# Tuning a minibinder against a MEDS domain-containing protein

The target is a MEDS domain-containing protein from Clostridiaceae, and the sequence used may represent just one domain of it.

Target sequence: MINSDIFGFHSSFYYYGLEHLVLNMCKYIKDGIDKREKACIYTDQRIYLNLSKYLGEYGSYVECFDAGEMMNYYKKMKLDKIKLDLSKFIERNIEKGYTGIRFILQIDYVISKTCVEDFLRLDKDISNIISGARASCMCIYDFEDYLNNKDFIDDNVLKESYKNHFFRLYNGELKEHNLLMNLK

Starting minibinder, 66 residues: GLLEVLEEFLEDYAEVVKKFPAKKAKRMLKDFYEALKDKLKRDIPNAEDDVEELEKVYKKKLSEIQ

A model of the two together, with the target as the first chain:
């Protein structure tokens, strides 16, 4: 259980299989909803429907967005404009009674809608984009894709994920990401 | 290196599977362990020692499922 606000956090989660994903992400999303945050997720339809099924009534506080549209927007806009638009989006949701936003990105899905290079550039920018905002970002990595060479999460993507995220979700808690020291 | 990363993920996953009935938990853990072992063999030339170390972690965690 996360006991404090996580605004400005750019975090990672590595999951193997649907049960691992749902158990941890529903807990993470419910924690945000209990703090009156809105969950804004960029997942494929299969993952969205499975999360919604387990969230039940909490699902009304979750909105699913298109990753392809997000990446097209990111590639066209300067960071200052992105930060301004994010601020406006957050303000509209605060006016609706939310305290902030938990963004969740399904990374294999994002990469499938663009390319690895563009995603990695976004991932390096996310901490800056959300800095000072009432928002957080959780990047979730399909470890089955990684282990079975399913095309999206390769060794480089995994290594870069360790460089770009200061926190990792581990057994329901955000912990500092120390694995980089062991990879070298 | 890679072995230490995979051992950490195996230990984390082993805690998650304990939330399921024992028979299912053992199958889930075995499936993950086999995938990790295959990754070691693919990436590490002569991975026999690394596989032995990973297997020790797997057997320890498997014994905790009852």
């Amino acid at each position: 259980m996360i006991n404090s606000d996580i605004f400005g956090f750019h975090s990672s989660f590595y999951y193997y299989g649907l049960e691992h994903l749902v158990l941890n992400m529903c807990k993470y999303i419910k924690d945000g909803i209990d703090k009156r945050e809105k969950a804004c997720i960029y997942t494929d339809q299969r993952i969205y429907l499975n999360l919604s099924k387990y969230l039940g009534e909490y699902g009304s506080y979750v909105e699913c967005f298109d990753a392809g549209e997000m990446m097209n927007y990111y590639k066209k806009m300067k960071l200052d404009k992105i930060k301004l638009d994010l601020s406006k989006f957050i303000e509209r949701n605060i006016e609706k009674g939310y305290t902030g936003i938990r963004f969740i990105l399904q990374i294999d899905y994002v990469i499938s809608k663009t390319c690895v290079e563009d995603f990695l550039r976004l991932d390096k920018d996310i901490s800056n984009i959300i800095s000072g905002a009432r928002a957080s970002c959780m990047c979730i990595y399909d470890f089955e894709d990684y282990l079975n060479n399913k095309d999206f999460i390769d060794d480089n993507v995994l290594k870069e994920s360790y460089k770009n995220h200061f926190f990792r979700l581990y057994n329901g808690e955000l912990k500092e990401h120390n694995l980089l020291m062991n990879l070298k | 290196g890679l072995l230490e990363v995979l051992e950490e993920f195996l230990e984390d996953y082993a805690e998650v599977v304990k939330k399921f009935p024992a028979k299912k938990a053992k199958r889930m853990l075995k499936d993950f362990y086999e995938a990790l072992k295959d990754k070691l063999k693919r990436d590490i030339p002569n991975a026999e020692d690394d596989v032995e170390e990973l297997e020790k972690v797997y057997k320890k965690k498997l014994s905790e499922i009852q």

The site on the target combines an aromatic and hydrophobic surface, formed by Y14, Y16, F143, Y146 and L147, with polar or charged residues such as E19, H20, D155 and R168. The binder meets it with two helices and the loop between them.

All structures and binding effects here are computed, and it would take experiments to confirm them. Each mutant is compared with the template, meaning the best design so far, and every mutation is in the binder.

## 1. Position 6

Q: The binder's L6, in the first helix, rests against target F143. Is the design predicted to bind worse after L to F at position 6?

A: No, it is predicted to bind better. The ring keeps the contact with target F143 and also reaches Y146 and L147, so it probably covers this hydrophobic patch more fully than leucine does. This mutant becomes the template.

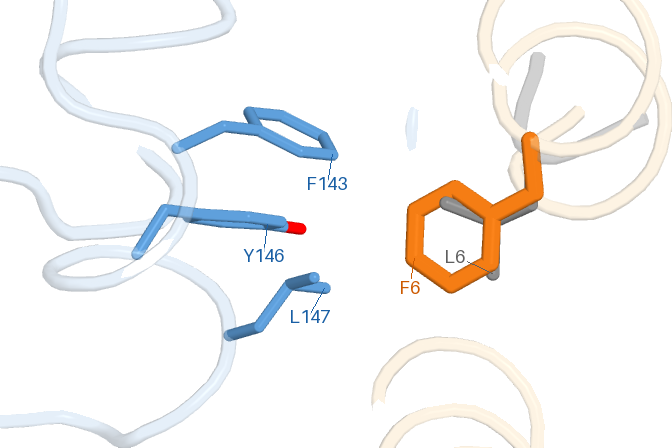
L to F at position 6, with the old side chain in gray, the new one in orange and target F143, Y146 and L147 in blue. Each close-up shows one of several predicted models, with close polar atoms joined by dashes; the discussion ignores those that don't recur across predictions.

## 2. Positions 12 and 36

Q: Binder D12 touches target Y170 and hydrogen-bonds to the backbone of N171, while binder L36, in the second helix, contacts target L147. If we make D to E at position 12 and L to K at position 36, do we lose predicted affinity?

A: Yes, predicted affinity falls sharply, and the template stays. The mutant cannot be placed reliably on the target, so there are no new contacts to interpret. A charge beside a hydrophobic patch may be costly, as may a longer acid at position 12, but their effects cannot be separated.

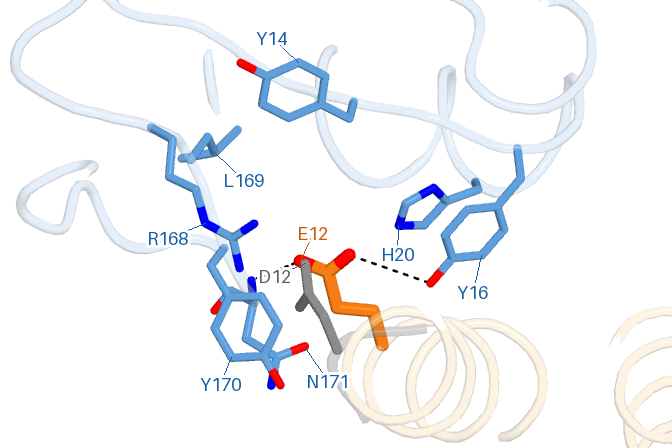
D to E at position 12, shown with target residues including R168, Y170 and N171.

## 3. Position 16

Q: Binder V16, in the first helix, lies against target H20. What does V to D at position 16 do to binding?

A: It enhances modelled binding, and D16 is carried forward. The aspartate stays against target H20 and forms hydrogen bonds to both H20 and N24, which suggests that this polar spot prefers an acceptor to a hydrocarbon. Nearby, binder K19 gains a hydrogen bond to target N171, while binder D12 loses its bond to that residue's backbone.

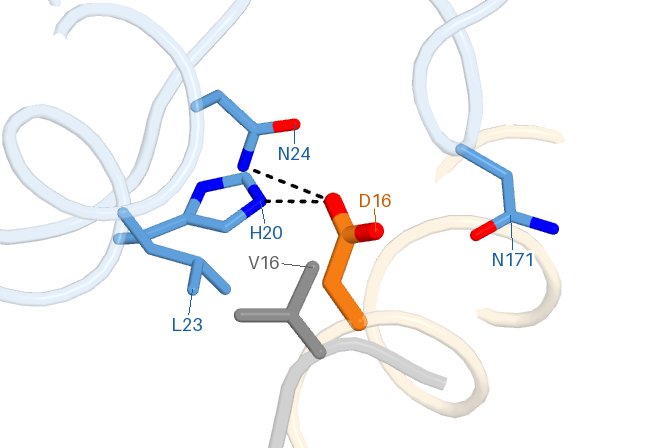
V to D at position 16, near target H20, L23, N24 and N171.

## 4. Position 4

Q: Binder E4, early in the first helix, only grazes target M181. Which tag fits E to D at position 4: better, worse or tie?

A: A predicted tie, so the template is unchanged. The shorter acid makes no lasting contact with the target, and the glutamate probably has little to give up.

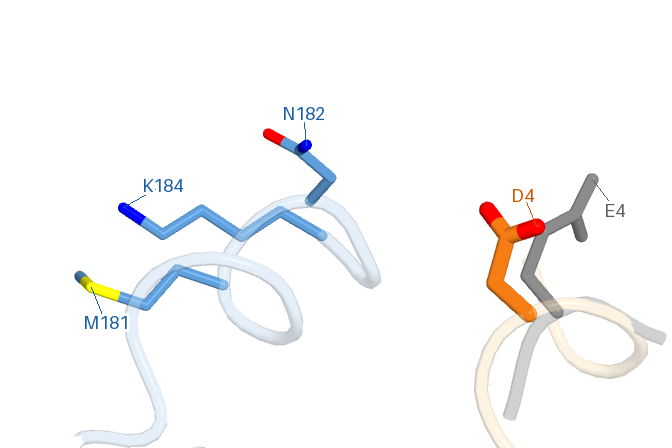
E to D at position 4, with target M181, N182 and K184.

## 5. Position 36

Q: Binder L36 sits against target L147. How is binding affected by L to F at position 36?

A: Negatively, in the prediction, and the template keeps leucine. The new ring touches target F143 as well as L147, but binder F6 loses both of those contacts and binder F9 loses target R168. The larger side chain appears to crowd its neighbors off a surface they already cover.

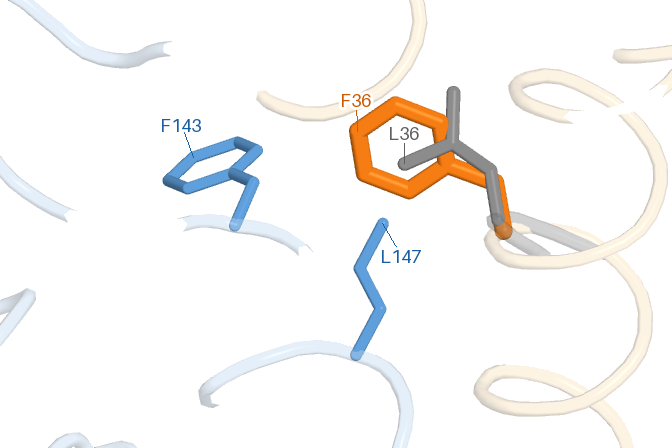
L to F at position 36, beside target F143 and L147.

## 6. Position 6

Q: Binder F6 contacts target F143, Y146 and L147. Would you estimate that F to I at position 6 improves, impairs or maintains binding?

A: It is expected to maintain binding, and F6 stays. Isoleucine touches only target Y146, but the binder shifts, bringing its L2 against target D155, L158 and K159. These contacts may offset the lost packing, which could explain why isoleucine matches phenylalanine although leucine falls short.

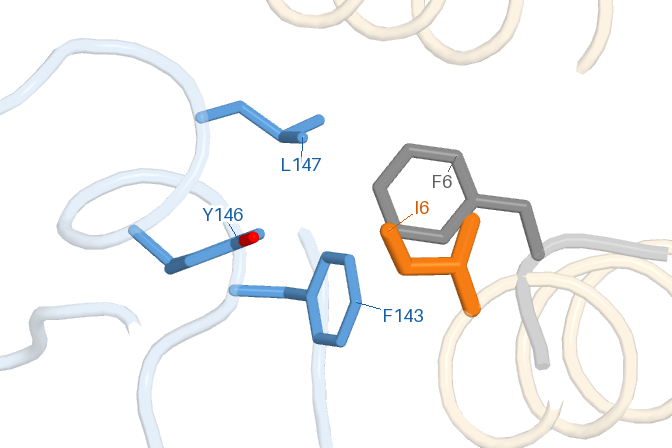
F to I at position 6, with target F143, Y146 and L147.

## 7. Positions 28 and 35

Q: In the binder's second helix, M28 brushes target E19, and binder A35 lies against target Y16 and L147. After M to D at position 28 and A to L at position 35, is the mutant a worse predicted binder than the template?

A: Yes, it is predicted to bind worse, and neither mutation is kept. Binder D28 puts a negative charge near target E19. Binder L35 keeps alanine's partners, while binder F6 loses target F143 and L147. Repulsion, crowding or both could be responsible.

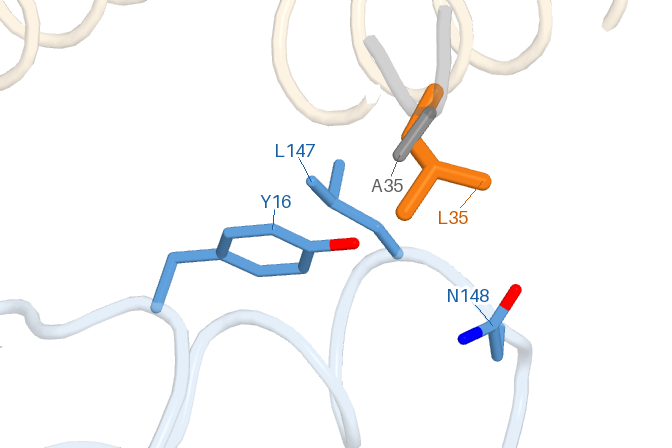
A to L at position 35, near target Y16, L147 and N148.

## 8. Position 7

Q: Binder E7, in the first helix, has no stable partner on the target. If we make E to K at position 7, do we lose computed affinity?

A: No, computed affinity is about the same, and the template stands. Lysine finds no partner either, so the charge reversal is probably too far from the target to matter.

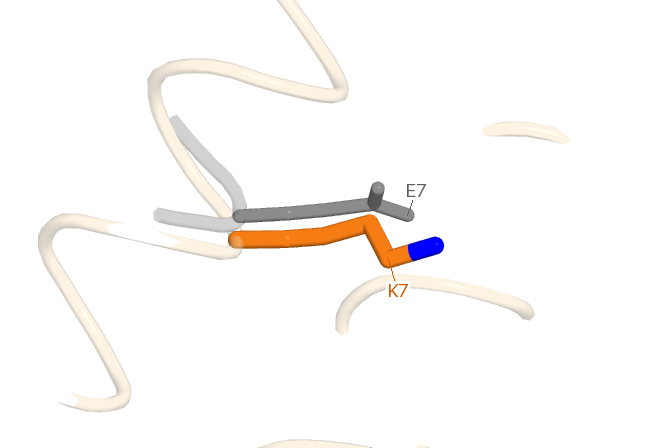
E to K at position 7, with no target residue near enough to draw.

## 9. Position 8

Q: Binder E8, in the first helix, lies along target R168 and forms a salt bridge with it. What does E to M at position 8 do to binding?

A: It leaves predicted binding essentially unchanged, so E8 remains. Methionine gives up the salt bridge but nestles against target R168, L179 and L180. Nonpolar packing seems to make up for the lost charge pair.

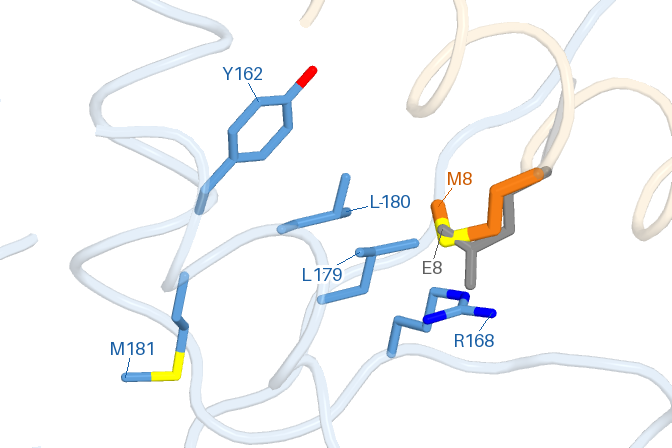
E to M at position 8, among target residues including R168, L179 and L180.

## 10. Position 13

Q: Binder Y13, in the first helix, presses against target Y16 and H20. Is Y to N at position 13 better, worse or a tie?

A: Worse, by prediction, and tyrosine is retained. Asparagine makes only glancing contact with target H20 and no longer reaches Y16. A small amide probably cannot replace the broad surface that tyrosine offers these rings.

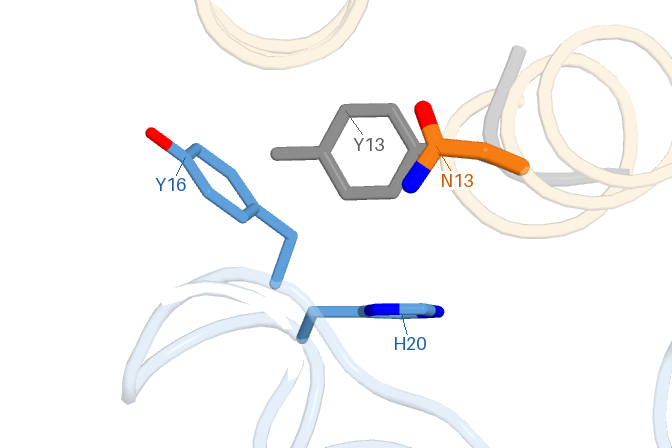
Y to N at position 13, beside target Y16 and H20.

## 11. Position 36

Q: The template's L36 contacts target L147. How does binding respond to L to Y at position 36?

A: Modelled binding weakens, and the mutant is set aside. Tyrosine hardly engages target L147, and binder F9 trades target Y162 and R168 for Y15, Y16 and H20. As with phenylalanine, an aromatic ring here seems too bulky to fit without disturbing the first helix's contacts.

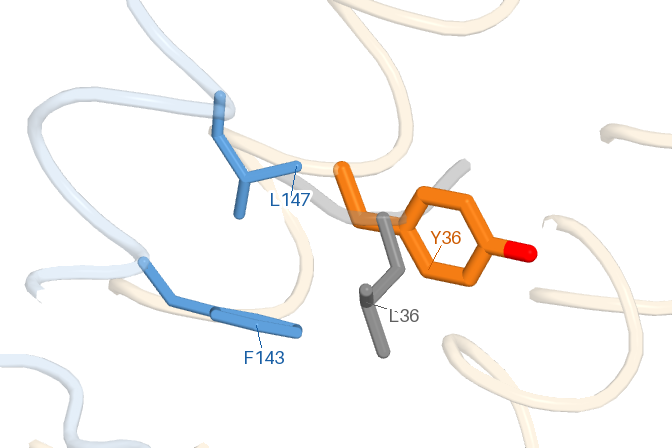
L to Y at position 36, with target F143 and L147.

## 12. Position 9

Q: Binder F9, in the first helix, sits among target Y14, F143, Y162 and R168. Is F to D at position 9 likely to improve, impair or maintain binding?

A: It is expected to impair binding, so the template stays. Aspartate still touches target F143 and forms a salt bridge with R168, but it loses Y14 and Y162, and binder E8 loses its own bridge to target R168. The mutant apparently swaps one charge pair for another while sacrificing ring packing.

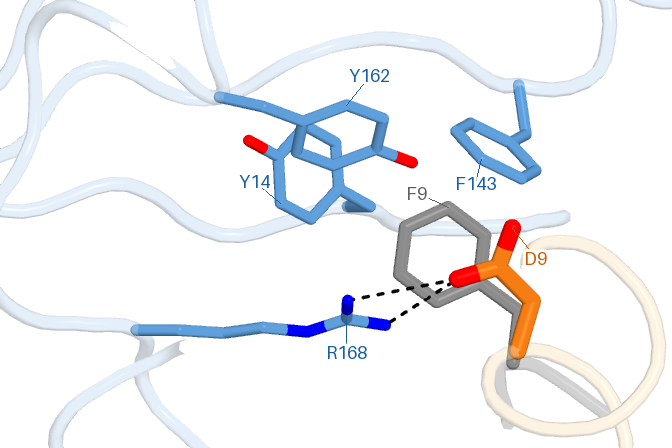
F to D at position 9, among target Y14, F143, Y162 and R168.

## 13. Positions 8 and 42

Q: Binder E8 pairs with target R168, and binder R42, in the second helix, hydrogen-bonds to the backbone of target L147. Is predicted binding worse than the template's after E to K at position 8 and R to A at position 42?

A: Yes, it is predicted to be worse, and both mutations are dropped. Lysine brings a positive charge near target R168, alanine makes no lasting contact, and binder K39 loses its salt bridge to target D155. Repulsion and the missing polar contacts are both plausible causes.

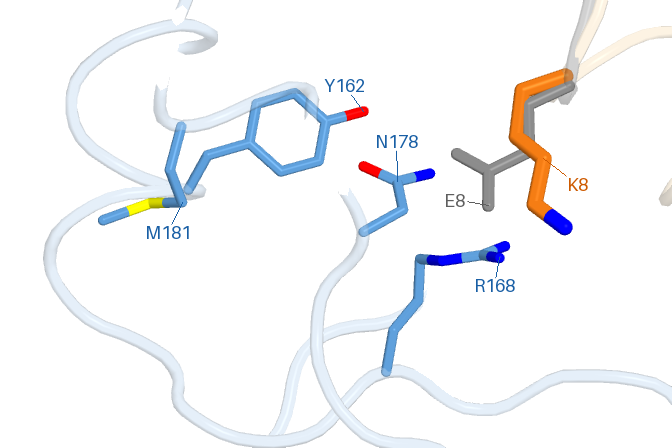
E to K at position 8, with target Y162, R168, N178 and M181.

## 14. Positions 9 and 36

Q: Binder F9 contacts target Y14, F143, Y162 and R168, and binder L36 contacts target L147. If we make F to H at position 9 and L to A at position 36, do we lose predicted affinity?

A: No, we gain predicted affinity, and both mutations enter the template. Histidine keeps a ring against target Y14 and F143 and adds a hydrogen bond to Y162. Alanine still reaches target L147, though binder F6 loses target F143. The new bond and the reduced bulk may each help, but neither mutation is tested alone.

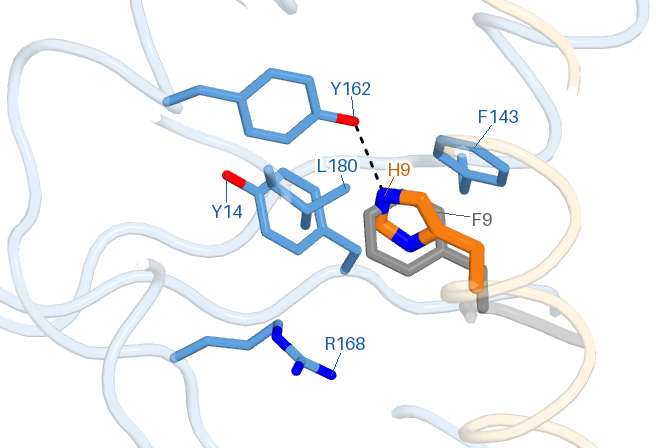
F to H at position 9, with target residues including Y14, F143 and Y162.

## 15. Position 5

Q: Binder V5, in the first helix, touches target Y162, L180 and L183. What does V to L at position 5 do to binding?

A: It leaves computed binding much as it is, and valine stays. Leucine retains only target Y162. The contacts do not explain why this loss is tolerated.

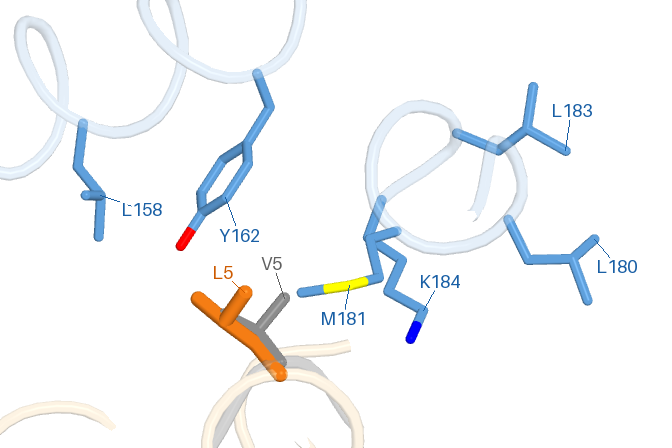
V to L at position 5, near target residues including Y162, L180 and L183.

## 16. Positions 15 and 39

Q: Binder E15, in the first helix, skims target Y170. Binder K39, in the second, lies across target Y146 and L147, hydrogen-bonds to N149 and forms a salt bridge with D155. Which tag fits E to L at position 15 with K to G at position 39: better, worse or tie?

A: Tie is the prediction, so the template is kept. Glycine loses all of lysine's contacts, while leucine settles against target Y170 and N171, and binder D43 gains a salt bridge with target K150. Gains and losses may cancel, or neither position may matter much.

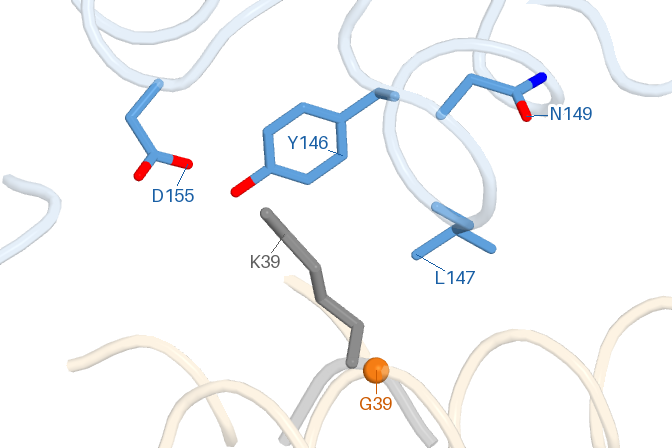
K to G at position 39, with target Y146, L147, N149 and D155.

## The best design and what the predictions favor

The best design overall is the mutant from question 14: GLLEVFEEHLEDYAEDVKKFPAKKAKRMLKDFYEAAKDKLKRDIPNAEDDVEELEKVYKKKLSEIQ

It carries L to F at position 6, F to H at position 9, V to D at position 16 and L to A at position 36. It is predicted to bind far better than the start, and its interface is modelled with confidence.

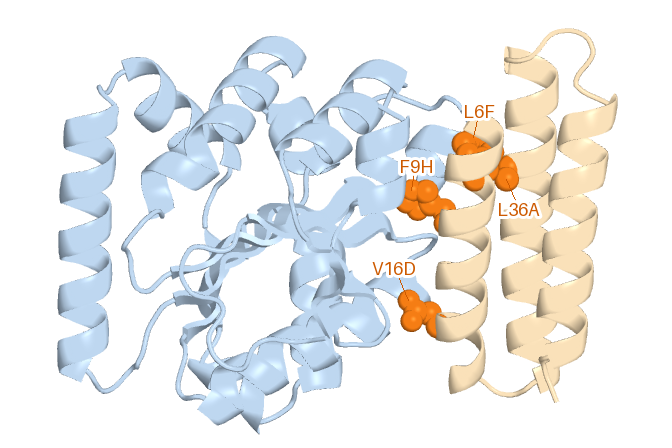
The whole complex, with the target in pale blue, the binder in pale orange and side chains that differ from the start as orange spheres.

The predictions favor hydrophobic coverage of the target's F143, Y146 and L147 without crowding. At binder position 6, phenylalanine does better than leucine, and isoleucine matches it with a shifted pose. Binder F32, A35 and A36 complete this surface, although F32 is never varied.

Along the binder's first helix, they favor a ring at position 9, with histidine doing best when paired with A36. They also favor a large aromatic side chain at position 13 and a hydrogen-bond acceptor such as aspartate at position 16, facing target H20 and N24. Binder position 8 accepts glutamate or methionine, and positions 4, 5 and 7 tolerate the changes tried.

The predictions argue against aromatic bulk at binder position 36 and against small polar replacements for the rings at 9 and 13. Evidence from double mutants is less certain, but it also cautions against like charges near target E19 or R168, lysine at binder position 36, glutamate at 12, leucine at 35 and the loss of arginine at 42.